# Fitting a nanobody to a bacterial PIN domain

How does a binder grip a surface that is part grease and part charge? On this bacterial PIN domain-containing protein, the site combines a helix, neighbouring strands and both chain ends, with small hydrophobic side chains lying beside arginine and aspartate. A binder has to cover the former without stranding the latter away from water.

Target sequence: MSLILDAGALIAVERGDRDTAAVIEAARQQEQRVVFVPAGVVGQVWRGGGRQARLARLLHARGVVVEPLTDIGARAAGVLCGSAGTTDVVDASVVLAARRHRATVVSSDRGDLQILDPRLLLVDC

Starting nanobody: QVQLVESGGGVVQTGDSLMLSCTVSGHIFSSYFLGWFRQTPRKQREFVAAISNNVDLPIYGNSVKGRFTVSRDNAKNMVYLRMNSLKPEDTAVYFCAVKDARLSGLLEPKAYRYWGQGTQVTVSS

A model of the two together, with the target as the first chain:
Amino acid sequence: MSLILDAGALIAVERGDRDTAAVIEAARQQEQRVVFVPAGVVGQVWRGGGRQARLARLLHARGVVVEPLTDIGARAAGVLCGSAGTTDVVDASVVLAARRHRATVVSSDRGDLQILDPRLLLVDC
Amino acid sequence: QVQLVESGGGVVQTGDSLMLSCTVSGHIFSSYFLGWFRQTPRKQREFVAAISNNVDLPIYGNSVKGRFTVSRDNAKNMVYLRMNSLKPEDTAVYFCAVKDARLSGLLEPKAYRYWGQGTQVTVSS
């Protein structure tokens, strides 16, 4: 099972949350499974200070991929936002990544993601 | 109310395999983890493995990685623990337990709301 990490998941990694680390490690140990992080999610949490060593290690780890937001992807996220009545393009990109990769989202705010897609597979963190 | 019943325990030799089953009846959470824990006399319960009811993401304790496999059959409301390459130190009472997937504490017995009565596994030298 491939994963998509949202901002809450990255914050949990940053603070050393053991449950979140166990979930991510379980996915990374499955062959041909990838942990995806949409680049907009990185932008929501990355500040560049020295307190983000755990997050830096995650983002460079084998089997973790930071996905850029392309023009095609951004337009699709905008359409999804319009349909759902929201403006959160980053959440929309998380939902679209989950659909594209048939992946489970690790999130601390399932309600916001469920507005965009109530059928998402989610693991709370 | 939720009821959990373990089965499949017994006496085996070092190097043998054994499969435990946990039958889950009733419902309290739409999303939950079913965890396997084990306990020897004089020790606290040790996390063995867990699996979600709706996400195929098996998680293992370090002492059993590579030897044990957790799986589920939702049509039968059953979760399985296949234990390969058994050692005398695997001798314990094995419990299945359920926690709300929305709450933290995946690795912690105290986070699990419902427990089975346990099944004995004894591994002879």

All structures and outcomes here were computed by a prediction model, so real binding may differ. Residues are numbered sequentially along each chain, without an antibody numbering scheme.

At the start, the binder's CDR2 rested on target Val23, Ala26, Ala27 and Thr104. Its CDR3 hydrogen-bonded to target Asp19 and formed a salt bridge with Arg18. Each variant was built on the running best, initially this design, and the mutations are all in the binder.

## 1. Positions 55 and 101

The first variant changed valine 55 to isoleucine in CDR2 and alanine 101 to leucine in CDR3. Val55 had packed against target Thr104, while Ala101 only grazed Asp124.

Predicted affinity improved greatly, and this became the running best. Ile55 reached target Met1 and Val123, and Leu101 brushed Leu122, Val123 and Asp124. The binder's unchanged Leu103 gained packing on target Val23 and Val123, plus a backbone-to-backbone hydrogen bond with Asp124. The larger side chains may have seated CDR3 better against the terminal strand, though neither can take sole credit.

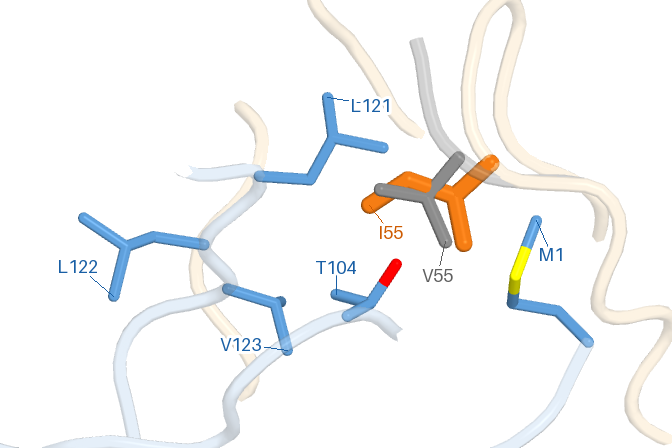
Valine 55 to isoleucine near target Met1, Thr104 and Val123, with the old side chain gray, the new one orange and target residues blue. These views use one predicted model apiece and draw its polar contacts as dashes; the text counts only contacts that most of the models share.

## 2. Positions 31, 52 and 100

Next came serine 31 to aspartate in CDR1, serine 52 to methionine in CDR2 and aspartate 100 to proline in CDR3. None of the old residues had a steady target contact.

In the model, this mutant looked like an improvement, and all three mutations were carried forward. Met52 packed on target Val123, and binder Leu57 picked up target Leu3. Asp31 and Pro100 made no lasting contact. Added hydrophobic burial is a plausible explanation, but proline could also have stiffened the loop.

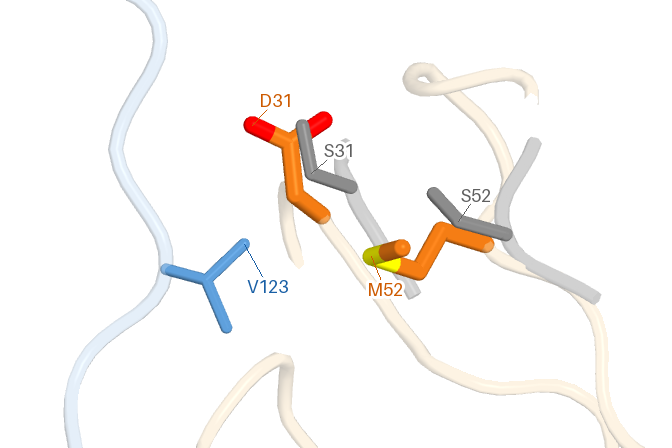
Serine 52 to methionine and serine 31 to aspartate, shown with target Val123.

## 3. Positions 56 and 103

This variant combined aspartate 56 to tryptophan with leucine 103 to asparagine. Asp56 had skimmed target Met1, Gln30 and Arg33. Leu103 had nestled among target Thr20, Val23, Val123, Asp124 and Cys125.

Predicted binding strength was far below that of the running best, and the model found no reliable bound arrangement. Putting a polar amide into a largely hydrophobic hollow probably hurt, although the bulky tryptophan may have contributed.

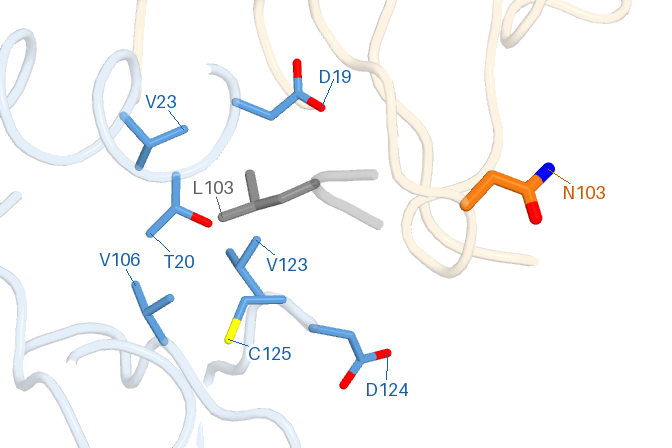
Leucine 103 to asparagine, overlaid on the earlier design's pose among target Thr20, Val23, Val123 and Asp124.

## 4. Position 55

Isoleucine 55 to phenylalanine replaced a residue that lay against target Met1 and Thr104.

The prediction showed a decline from the running best. Phe55 kept both partners and added target Ala103, while binder Phe33 settled onto target Val123. The extra contacts do not explain the loss; perhaps a flat ring fitted this spot less comfortably.

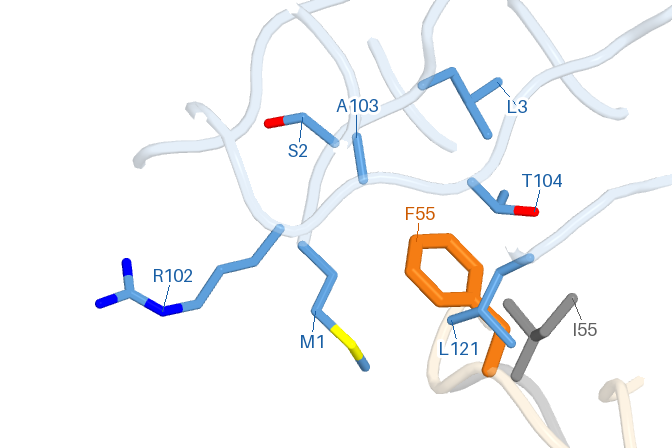
Isoleucine 55 to phenylalanine beside target Met1, Ala103 and Thr104.

## 5. Position 57

Leucine 57 to phenylalanine enlarged the CDR2 residue covering target Leu3, Ala26 and Ala27.

With this mutation, the modelled interaction was weakened. Phe57 extended to target Val23 and Gln30, but binder Ile59 lost its packing on Val23. The ring may have won its contacts at a neighbour's expense.

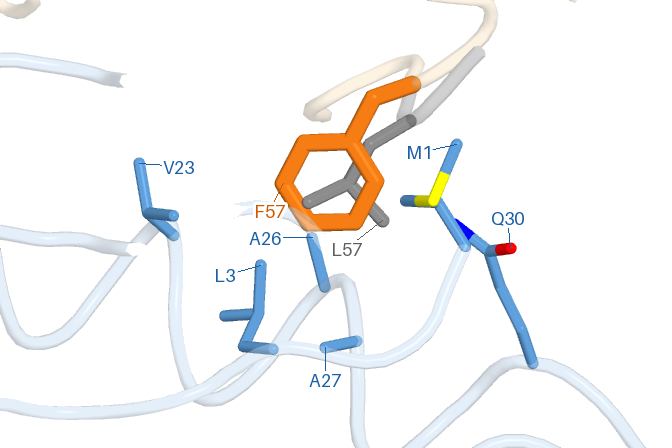
Leucine 57 to phenylalanine among target Leu3, Val23, Ala26, Ala27 and Gln30.

## 6. Positions 57, 106 and 107

The mutations were leucine 57 to aspartate, leucine 106 to phenylalanine and leucine 107 to lysine. Leu57 had covered target Leu3, Ala26 and Ala27. In CDR3, Leu106 had packed on target Asp19 and Leu107 on Arg18 and Ala22, and both had made backbone hydrogen bonds to Asp19.

This binder was expected to hold the target much more loosely, and no dependable pose emerged. Aspartate is costly to bury against hydrophobic residues, and lysine would have approached the like charge of target Arg18. Either, or the new ring, could have been responsible.

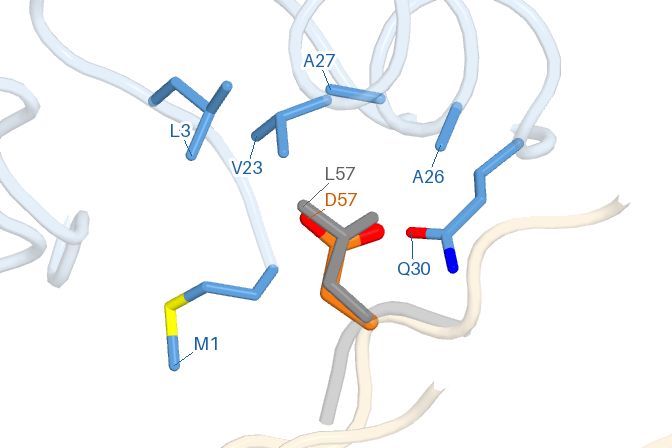
Leucine 57 to aspartate, overlaid on the earlier design's pose near target Leu3, Ala26 and Ala27.

## 7. Positions 33, 57 and 106

Here the mutations were phenylalanine 33 to tyrosine, leucine 57 to isoleucine and leucine 106 to asparagine. Phe33, in CDR1, had lightly touched target Val123, while Leu57 had sat on the Leu3 patch and Leu106 on Asp19.

Predicted affinity worsened sharply. Tyr33 grazed target Val23, Ile57 added Val23 and Arg33, and Asn106 kept the backbone bond to Asp19 without the packing. Binder Asp56 gained a backbone hydrogen bond to target Gln30, but binder Ile59, Leu103 and Leu107 lost packing on Ala26, Asp124 and Ala22, respectively. Such scattered losses suggest that the whole binder shifted.

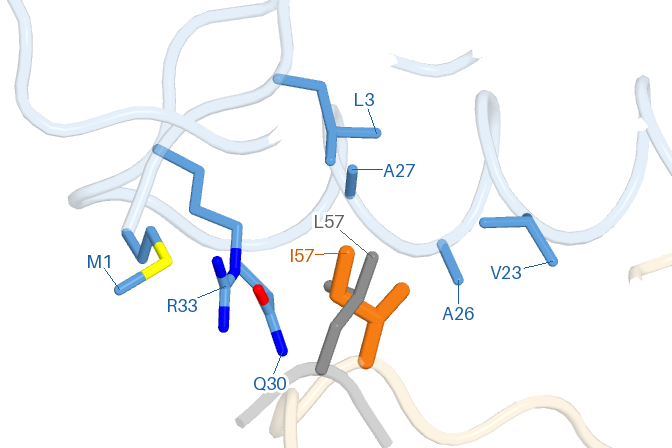
Leucine 57 to isoleucine near target Leu3, Val23, Ala26, Ala27 and Arg33.

## 8. Position 104

Serine 104 to isoleucine altered a CDR3 residue that only brushed target Asp19.

Honestly, the prediction looked like a wash, and serine stayed. Ile104 made the same faint contact, so its added bulk presumably found nothing to bury against.

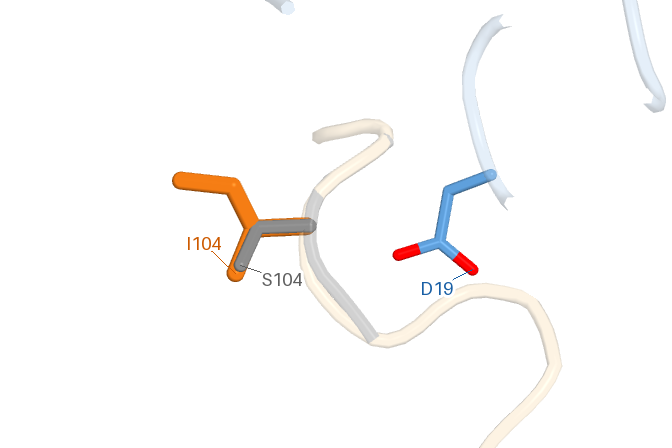
Serine 104 to isoleucine beside target Asp19.

## 9. Positions 52 and 107

Methionine 52 to leucine was paired with leucine 107 to arginine. Met52 had packed on target Val123, and Leu107 had rested on Arg18 and Ala22 while bonding to Asp19.

Computed binding strength was lower than for the running best. Leu52 switched to target Val23, and Arg107 kept only a glancing contact with Asp19. Binder Ile55 and Leu57 engaged target Arg33, while packing on Leu3, Ala26 and Asp124 was lost. Repulsion from target Arg18 and leucine's shorter reach are both plausible causes.

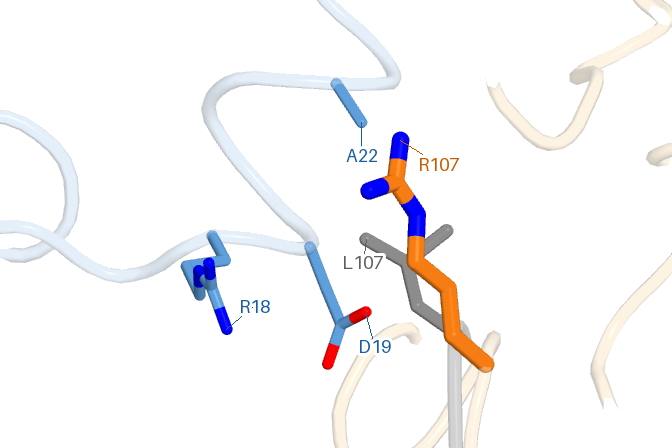
Leucine 107 to arginine near target Arg18, Asp19 and Ala22.

## 10. Positions 55 and 106

This variant made isoleucine 55 to valine and leucine 106 to isoleucine. Ile55 had contacted target Met1 and Thr104, and Leu106 had lain on Asp19.

The model indicated a steep decline from the running best. Val55 kept both partners, whereas Ile106 retained its backbone bond but stopped packing on Asp19. Binder Ile59 also lost target Ala26, and Leu103 lost packing on Asp124. Branching near the backbone may not suit position 106, but the smaller valine cannot be excluded.

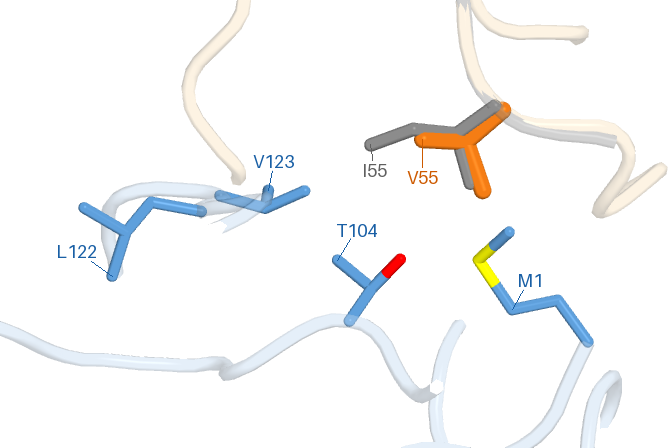
Isoleucine 55 to valine near target Met1, Thr104 and Val123.

## 11. Positions 33, 52 and 56

Phenylalanine 33 to alanine came with methionine 52 to phenylalanine and aspartate 56 to glutamate. Phe33 had grazed target Val123, Met52 had packed on it, and Asp56 had skimmed Met1, Gln30 and Arg33.

Together, these undermined the predicted interaction. Ala33 had no steady contact, Phe52 only brushed target Val23, and Glu56 behaved like aspartate. Binder Ile59 came off target Ala22 and Ala26. Uncovering Val123 probably contributed.

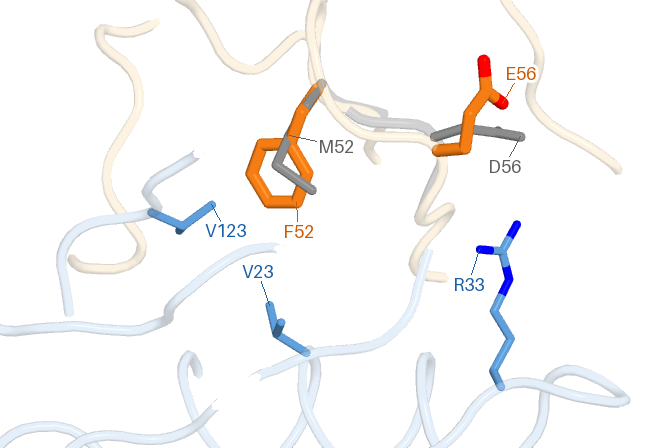
Aspartate 56 to glutamate and methionine 52 to phenylalanine, with target Val23, Arg33 and Val123.

## 12. Positions 102 and 108

Both mutations were in CDR3: arginine 102 to histidine and glutamate 108 to aspartate. Arg102 had lightly touched target Asp124, and Glu108 had formed the salt bridge with Arg18.

The variant was expected to bind about as before and was not kept. His102 packed on target Asp124 and Cys125, while the shorter Asp108 lost the salt bridge. Either the gain offset the loss, or neither mattered much.

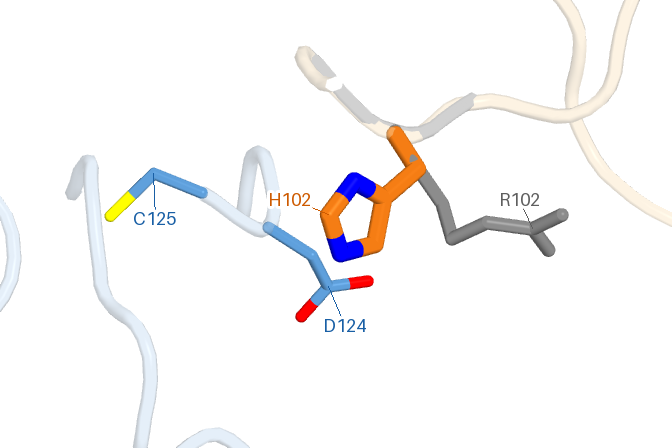
Arginine 102 to histidine beside target Asp124 and Cys125.

## 13. Positions 56, 106 and 108

This variant combined aspartate 56 to tyrosine, leucine 106 to asparagine and glutamate 108 to aspartate. The old residues had, respectively, skimmed the target's Gln30 region, packed on Asp19 and paired with Arg18.

Predicted affinity fell heavily, with no trustworthy docking. Asp108 had been tolerated in variant 12, so suspicion falls more on Asn106 and the aromatic at 56, each of which echoed an earlier large loss.

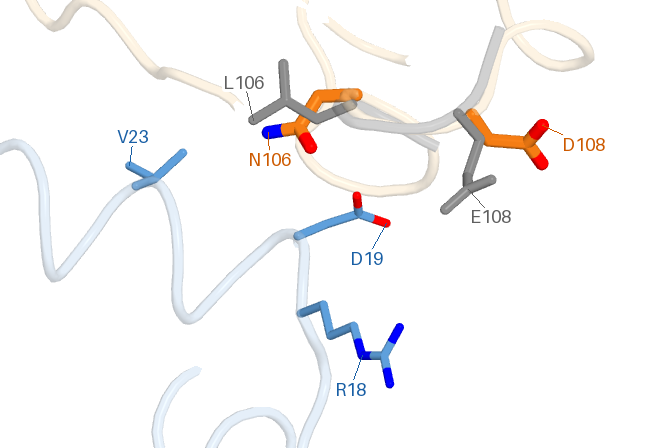
Leucine 106 to asparagine and glutamate 108 to aspartate, with target Arg18, Asp19 and Val23.

## 14. Positions 57 and 103

Leucine 57 to serine accompanied leucine 103 to isoleucine. Leu57 had covered target Leu3, Ala26 and Ala27, and Leu103 had filled the hollow between Val23 and Val123.

This looked like a big step backward in the model, which could not place the binder with confidence. Serine would leave the Leu3 patch largely uncovered, but this variant alone could not separate that from the reshaping at 103.

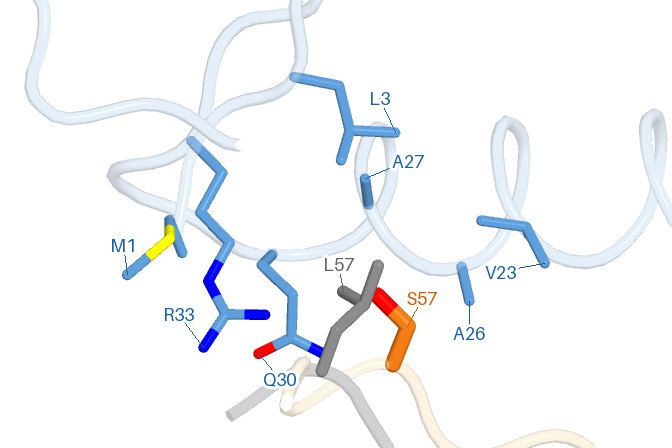
Leucine 57 to serine near target Leu3, Ala26 and Ala27.

## 15. Positions 104 and 105

Serine 104 to alanine was combined with glycine 105 to glutamate. Ser104 had brushed target Asp19, and Gly105 had hydrogen-bonded to it through the backbone.

Modelled binding was much weaker than for the running best. Both contacts survived, but binder Ile59, Leu103 and Leu107 lost packing on target Ala26, Thr20 and Arg18, respectively. Since position 104 had tolerated isoleucine, glutamate is the likelier cause: it brought negative charge beside Asp19 and removed glycine's backbone freedom.

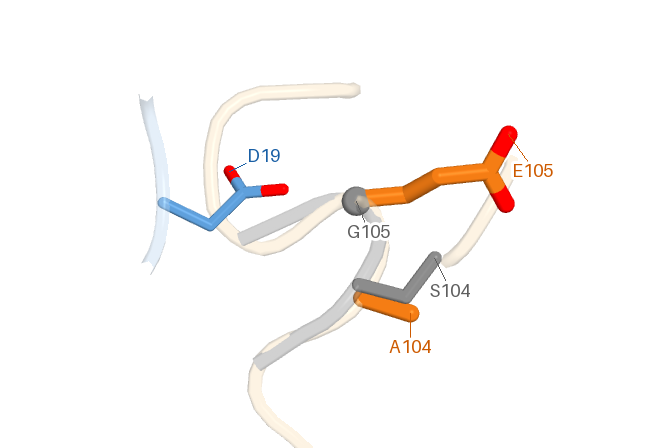
Glycine 105 to glutamate and serine 104 to alanine beside target Asp19.

## 16. Position 103

Leucine 103 to isoleucine was now made alone. Leu103 had packed on target Thr20, Val23, Val123, Asp124 and Cys125, with a backbone bond to Asp124.

The prediction showed an improvement, making this the running best. Ile103 kept all those contacts and added target Asp19, although binder Leu106 lost its backbone bond to that residue. Isoleucine's shape probably filled the hollow better. This also points to Ser57 as the main problem in variant 14.

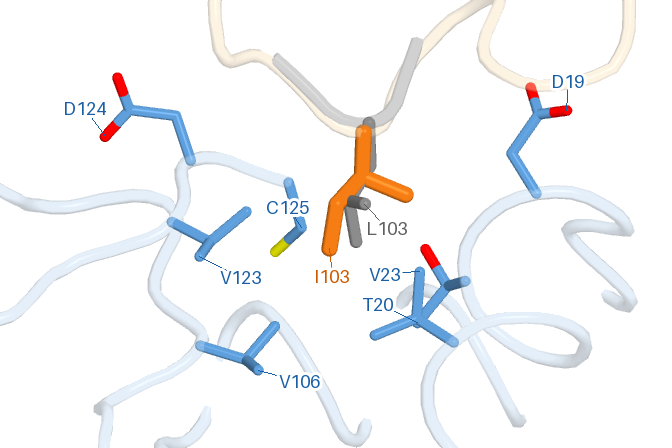
Leucine 103 to isoleucine among target Asp19, Thr20, Val23, Val123, Asp124 and Cys125.

## 17. Position 113

Arginine 113 to aspartate reversed the charge of a CDR3 residue with no steady target contact.

The predicted interaction was essentially preserved, and arginine stayed. Asp113 was likewise out of contact, presumably too far away for its charge to matter.

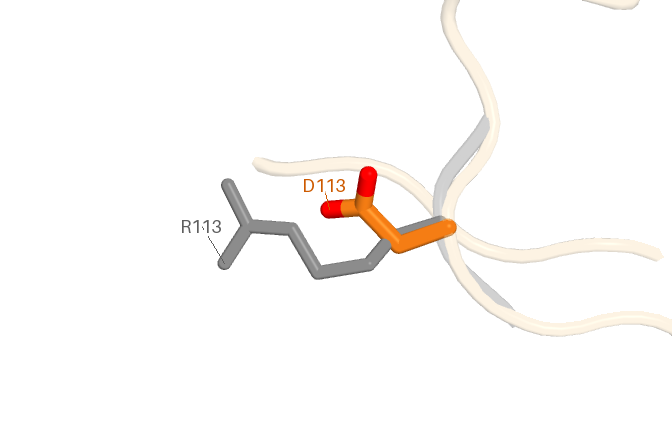
Arginine 113 to aspartate, with no target residue close enough to show.

## What the predictions favor

The best design overall was variant 16, carrying Asp31, Met52, Ile55, Pro100, Leu101 and Ile103. It had a confidently modelled interface and was predicted to bind far better than the starting nanobody.

Final sequence: QVQLVESGGGVVQTGDSLMLSCTVSGHIFSDYFLGWFRQTPRKQREFVAAIMNNIDLPIYGNSVKGRFTVSRDNAKNMVYLRMNSLKPEDTAVYFCAVKPLRISGLLEPKAYRYWGQGTQVTVSS

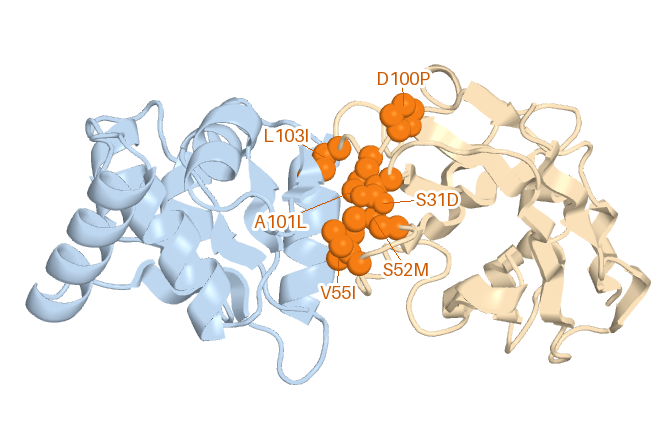
The final complex, with the target pale blue, the binder pale orange and side chains that differ from the start as orange spheres.

The predictions favored well-fitted aliphatic side chains. Binder Ile103 sat centrally, wedged between target Val23 and Val123 with its backbone bonded to Asp124. Around it, binder Met52 and Phe33 covered target Val123, Ile55 met Met1 and Thr104, Leu57 covered Leu3, Ala26 and Ala27, and Ile59 rested on Ala22 and Ala26.

At the charged edge, the model preferred Gly105, Leu106 and Leu107 in the binder, which held target Asp19 through packing and backbone hydrogen bonds. The salt bridge from binder Glu108 to target Arg18 looked less essential, and positions 104 and 113 tolerated the substitutions tried.

The clearest things to avoid were phenylalanine at binder positions 55 and 57, each predicted to weaken binding despite touching more of the target. Combined mutations also argued, less directly, against polar residues at 57 or 103, aromatics at 56, acid at 105, replacing Leu106, and positive charge at 107.